Shaping a nanobody against a rhodanese domain-containing protein

The starting design is a 123-residue nanobody with no reliably predicted position on its target, a rhodanese domain-containing protein from Bacillota. All structures and binding effects described here are computed, not measured in a laboratory.

Target sequence: MSNTTNRLNYLQAVIDSQLSPTDIMMAESQHPGKFFHVDVRIAPSKMKGQKVIGALEIPLNELPTRLDELPKDKTIIVSTWGATCSLAKSASIILIQAGFDVLELSGGVALWQEFEFPTEDSTYL

Starting nanobody: QVQLVESGGGLVQAGGSLRLSCAASGATISNIFVTWFRQAPGKEREFVAAVNRSGTYITYLPSVKGRFTISRDNAKNTVYLQMSSLKPEDTAVYYCGGWDKELRKSGRLIDYWGQGTQVTVSS

A model of the two together, with the target as the first chain:
Amino acid sequence: MSNTTNRLNYLQAVIDSQLSPTDIMMAESQHPGKFFHVDVRIAPSKMKGQKVIGALEIPLNELPTRLDELPKDKTIIVSTWGATCSLAKSASIILIQAGFDVLELSGGVALWQEFEFPTEDSTYL
Amino acid sequence: QVQLVESGGGLVQAGGSLRLSCAASGATISNIFVTWFRQAPGKEREFVAAVNRSGTYITYLPSVKGRFTISRDNAKNTVYLQMSSLKPEDTAVYYCGGWDKELRKSGRLIDYWGQGTQVTVSS
Repeated sequence: MSNTTNRLNYLQAVIDSQLSPTDIMMAESQHPGKFFHVDVRIAPSKMKGQKVIGALEIPLNELPTRLDELPKDKTIIVSTWGATCSLAKSASIILIQAGFDVLELSGGVALWQEFEFPTEDSTYL
Repeated sequence: QVQLVESGGGLVQAGGSLRLSCAASGATISNIFVTWFRQAPGKEREFVAAVNRSGTYITYLPSVKGRFTISRDNAKNTVYLQMSSLKPEDTAVYYCGGWDKELRKSGRLIDYWGQGTQVTVSS
């Protein structure tokens, strides 16, 4: 098996599967309502603190039973804590297998907050 | 009621400059994440520039980077878009929009929009 081919496929898949905060802001401005944000962090609201503005909070462990709350006609943007957290990748697998168009928020809520992009309080208990 | 009002548009020859203003009322501009958009006839609305509340993060549409500068003047409760080296393709209605952490109205990325100011660049 070619290690170079596998590395290229992996790198391309990462590029194709993620959008940065800036990419999302620019794409949303060109196509208003294109994206639907889902926050998959597993924690009480006071630990989550802020979420991406408008995000529906569906913790990863609940996601398989709450797929009917998600629009099929929008690209789902999945957010988690930060760059080292794999919850959004696990959520993306579930959503892709269920037929959704899905991208991960690169850098998670942490990077979104670092750039002071629009947020609101988490209210999920 | 939060209002954002754009001004400073007009007719200018290619290579010229204009400064657009986004003035806030009913809110303090330093609490607002401010974005400039534009829309040319028959085209989709296009992101132009944004500045965060603290002024520490600024981003531009690649085609205007180096020609346009977004800035804040909190004392005048206003955000500016300085446009230079204007080209005919910059012709559009320019809108400012944003969100205010204290006065959120919806789950959208942009809660408040101005009415727009026309910029026309002749060759």

Residues are numbered sequentially along each chain, without antibody numbering. Each trial makes one or two replacements in the best design so far, initially the starting nanobody.

Trial 1 makes S54R in CDR2, giving a predicted binder about equivalent to the starting design. Neither version settles on the target, so no contacts can be compared. Serine stays.

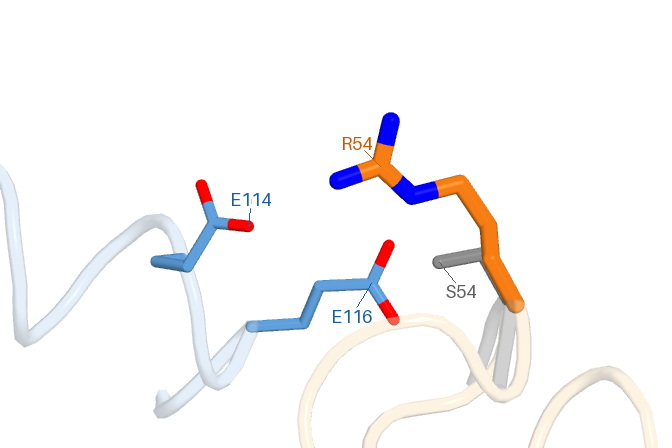
S54R near target E114 and E116, with the old binder laid onto the new pose, the old side chain gray, the new one orange and target residues blue. Dashes in these pictures mark polar contacts in a single prediction; only those that persist from model to model count as bonds in the text.

In trial 2, Y57G in CDR2 is predicted to disfavor binding. Glycine removes an aromatic ring and loosens the backbone, but with both poses uncertain, contacts cannot explain the decline. Tyrosine stays.

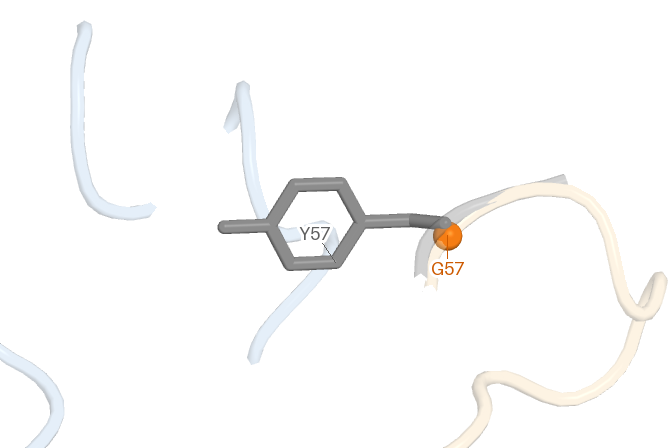
Y57G, with the old binder laid onto the new pose and no target residue close enough to draw.

Trial 3 makes Y57H, which is expected to improve binding. A defined pose now appears, in which H57 hydrogen-bonds to target E114 and rests against E114 and F115. Histidine's small, polar ring plausibly suits this pairing of an acid and an aromatic neighbor. The replacement is carried forward.

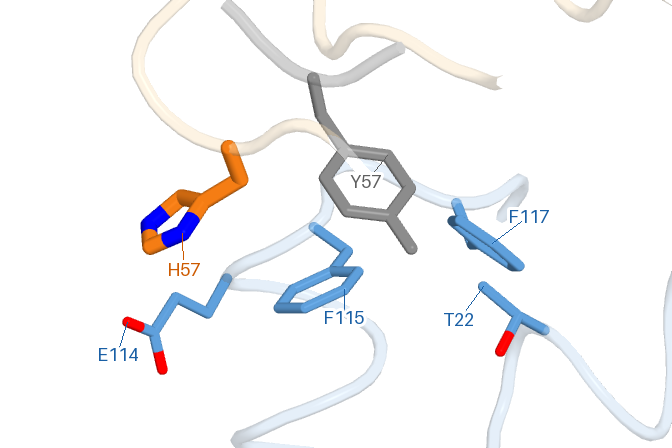
Y57H with target T22, E114, F115 and F117.

Trial 4 combines R104I and G107E in CDR3, and the variant is predicted to bind more weakly than the best design so far. Beforehand, R104 lies against target I53 and G107 just grazes it. Afterward the pose is uncertain. The pair removes a positive charge and adds a negative one, but their effects cannot be separated. Both are discarded.

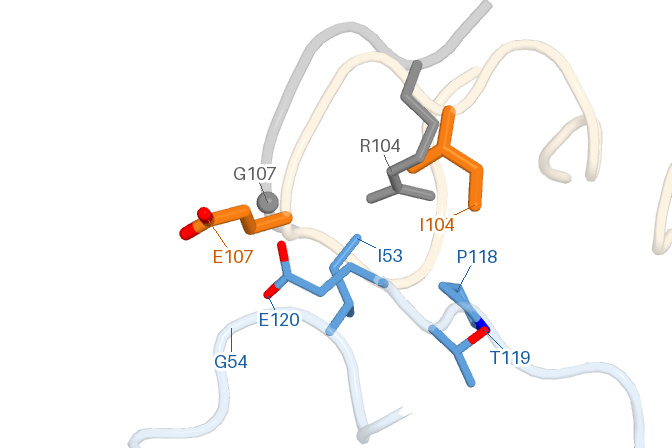
R104I and G107E with target I53, G54, P118, T119 and E120.

Trial 5 pairs F33V in CDR1 with G107F in CDR3, and the prediction is a step backward. F33 had covered target M25, E116 and F117, while G107 had only brushed I53. The variant has no dependable pose. Valine may be too short to cover that surface, though the bulk added at 107 could equally be responsible. Neither is kept.

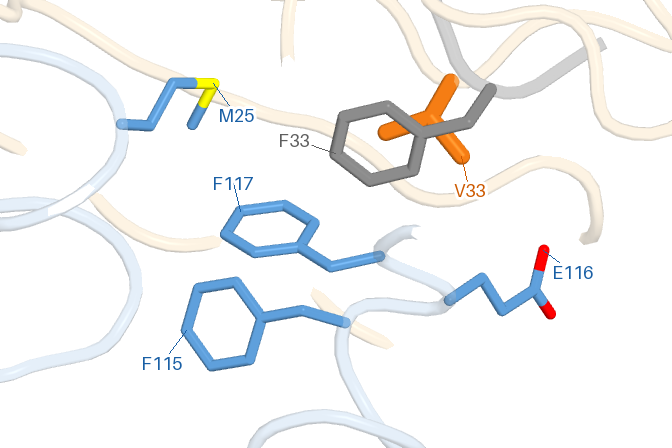
F33V with target M25, F115, E116 and F117.

In trial 6, N52D in CDR2 makes the nanobody a far poorer predicted binder. N52 had rested against target E116, and with aspartate the defined pose disappears. The two side chains are nearly the same size, so repulsion between neighboring acids is a likely cause. Asparagine stays.

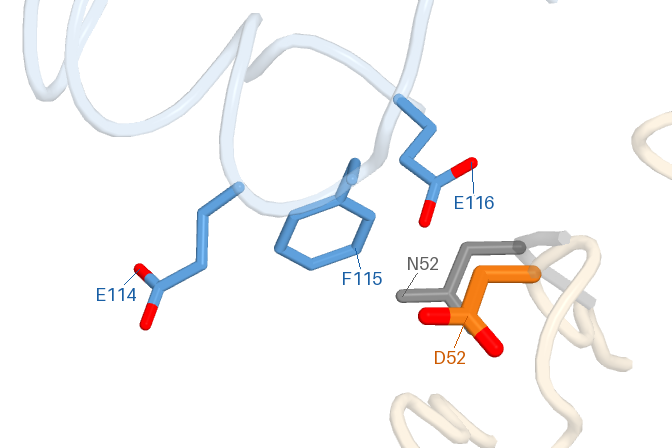
N52D with target E114, F115 and E116.

Trial 7 makes G107N alone, and it is predicted to favor binding. Where glycine scarcely reached target I53, asparagine lies against it. Binder W99 also gains a hydrogen bond to the backbone of target E116, suggesting that a modest side chain here helps seat CDR3 as a whole. N107 is carried forward.

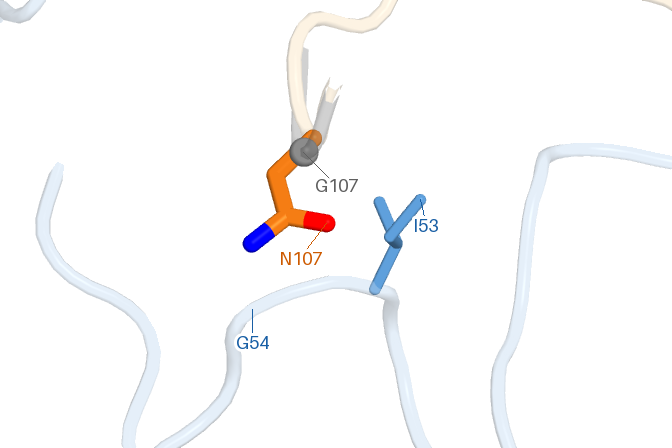
G107N with target I53 and G54.

Trial 8 makes R53M in the binder's CDR2, and predicted binding improves greatly. Arginine had formed a salt bridge with target E116. Methionine gives this up but still lies against E116 and keeps its own backbone hydrogen bond to it, while binder N52 gains a hydrogen bond to the same glutamate. Perhaps removing arginine frees E116 to fit the rest of the loop better. M53 is carried forward.

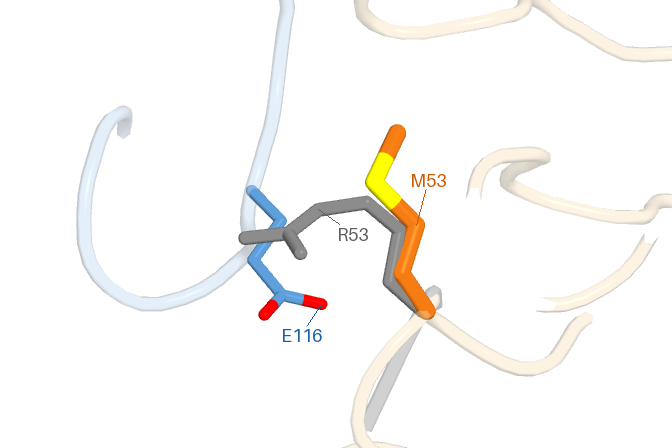
R53M with target E116.

In trial 9, the CDR3 variant W99F is expected to bind more weakly than the best design so far. Tryptophan spans target M25, F117 and P118 and hydrogen-bonds to the E116 backbone. Phenylalanine, smaller and lacking a ring NH, keeps only the contacts with F117 and P118. Either loss could contribute, and tryptophan stays.

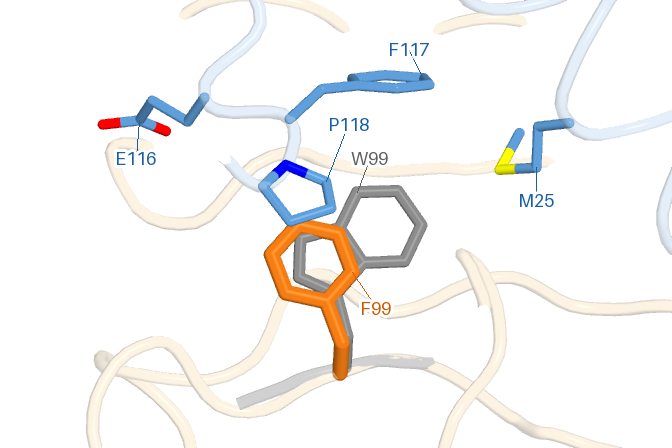
W99F with target M25, E116, F117 and P118.

Trial 10 combines T35G in CDR1 with H57Y in CDR2, and the pair is a predicted improvement. T35 had touched target M25, whereas glycine makes no lasting contact. The restored tyrosine trades histidine's contacts with target E114 for a hydrogen bond to T22, and lies against F115 and F117. Elsewhere, binder A50 meets M25, binder L109 meets E28, and binder N52 hydrogen-bonds to the F115 backbone.

Removing threonine may make room for M25 and allow a fit that suits tyrosine, although this trial cannot divide the credit. Since histidine was preferred earlier, the best residue at 57 may depend on its surroundings. Both replacements are carried forward.

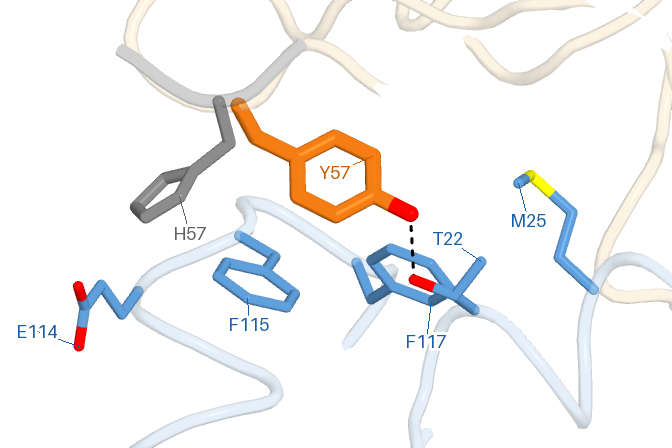
H57Y with target T22, M25, E114, F115 and F117.

In trial 11, M53N in CDR2 and W99I in CDR3 together give a far poorer predicted binder. M53 had held target E116, and W99 had linked the E116 backbone with M25, F117 and P118. The variant can no longer be placed reliably. Both side chains shrink at the center of the interface, but neither can be singled out, and both replacements are dropped.

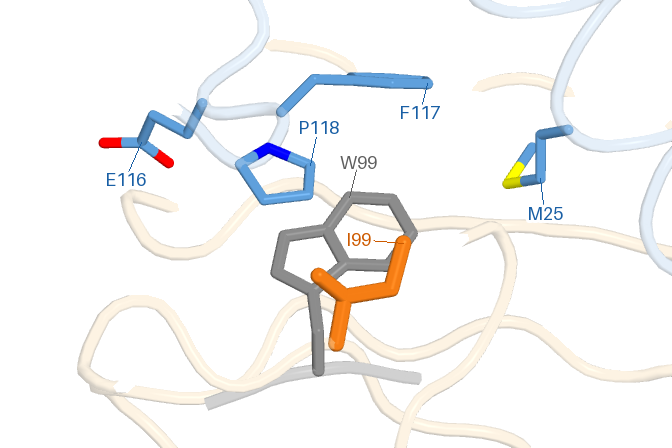
W99I with target M25, E116, F117 and P118, the variant laid onto the earlier design's pose.

Trial 12 makes S54K in CDR2, which is predicted to be roughly neutral for binding. Serine hydrogen-bonds to target E116 through both its backbone and its hydroxyl. Lysine keeps the backbone bond and leans on E116 without forming a salt bridge, while binder N52 loses its bond to the F115 backbone. As with arginine earlier, a positive charge here brings no clear gain. Serine stays.

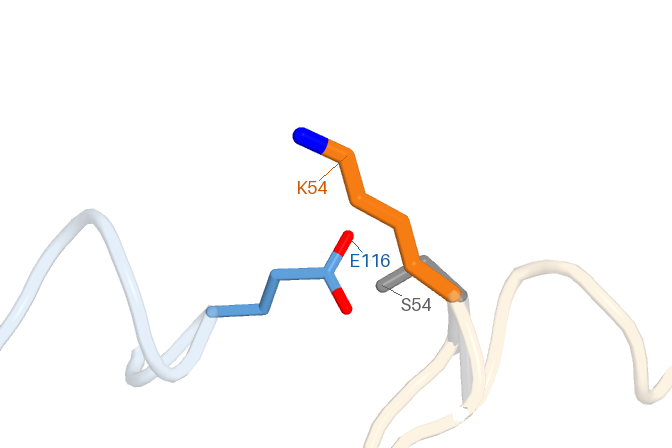
S54K with target E116.

Trial 13 makes R104N in CDR3, and binding is expected to be severely compromised. Arginine had stretched across target I53 and P118, but the shorter asparagine only skims I53. Binder W99 loses M25 and its bond to the E116 backbone, and binder I110 leaves S29. New contacts from binder E44 to target Q30 and binder N107 to target G54 do not compensate. Arginine's length probably helps hold CDR3 in place, and it is retained.

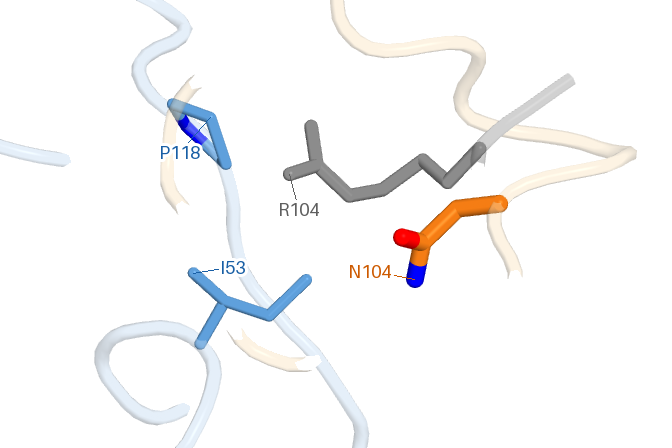
R104N with target I53 and P118.

In trial 14, the CDR3 variant L109P is predicted to bind much more weakly than the best design so far. Leucine nestles among target I24, M25, E28, W112, F117 and P118, whereas proline keeps only a glancing contact with P118. Binder A50 also loses M25, and binder W99 its bond to the E116 backbone. Proline probably leaves this largely hydrophobic hollow unfilled and may distort the loop. Leucine stays.

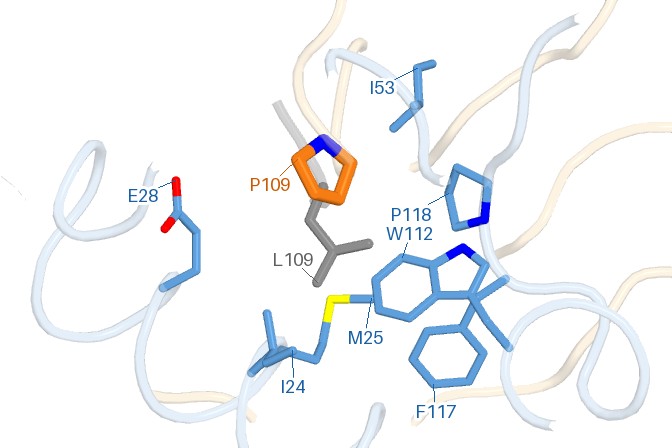
L109P with target I24, M25, E28, I53, W112, F117 and P118.

Trial 15 makes W99Y in CDR3, a predicted step backward. Tyrosine keeps tryptophan's contacts with target F117 and P118 and hydrogen-bonds to the backbones of E116 and F117, but it loses M25. Binder L109 also parts from E28 and F117, and binder I110 from S29. Both phenylalanine and tyrosine miss M25, suggesting that hydrogen bonding cannot substitute for the breadth of tryptophan's double ring. W99 stays.

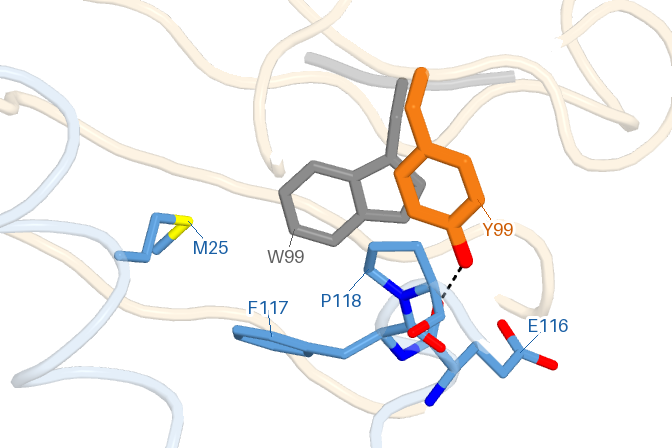
W99Y with target M25, E116, F117 and P118.

The best design overall comes from trial 10 and carries T35G, R53M and G107N, with position 57 back to its original tyrosine. It has a well-defined modelled interface and is predicted to bind far better than the starting nanobody.

Final nanobody: QVQLVESGGGLVQAGGSLRLSCAASGATISNIFVGWFRQAPGKEREFVAAVNMSGTYITYLPSVKGRFTISRDNAKNTVYLQMSSLKPEDTAVYYCGGWDKELRKSNRLIDYWGQGTQVTVSS

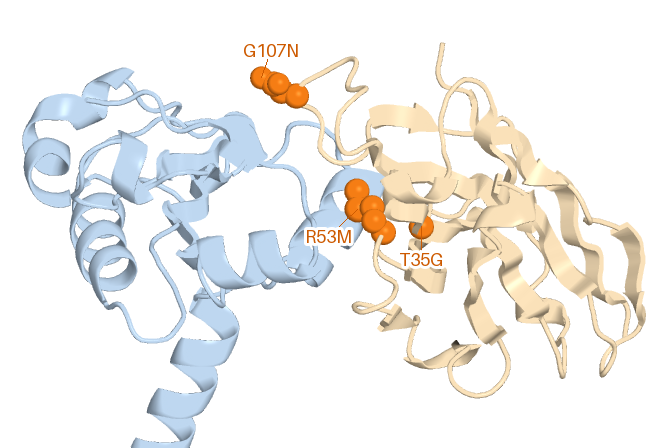
The final complex, with the target pale blue, the binder pale orange and side chains that differ from the start shown as orange spheres.

The predictions favor a binder that covers the hydrophobic surface formed by the target's helical M25 and the loop residues F117 and P118. Tryptophan at binder position 99 and leucine at 109 carry this contact, with F33, F47 and A50 also surrounding M25. Glycine at 35 is favored together with tyrosine at 57, which reaches target T22, F115 and F117. At the edges, the long R104 and the modest N107 are preferred near target I53, while framework residues F37, R45 and W113 meet the target around S29 and Q30.

Target E116 is best served in these models by hydrogen bonds from an uncharged stretch of CDR2, made of N52, M53 and S54. A positive charge offers no clear benefit at 54, and methionine does much better than arginine at 53. The replacements to avoid are an acid at 52, a smaller ring at 99, a short side chain such as asparagine at 104, and proline at 109.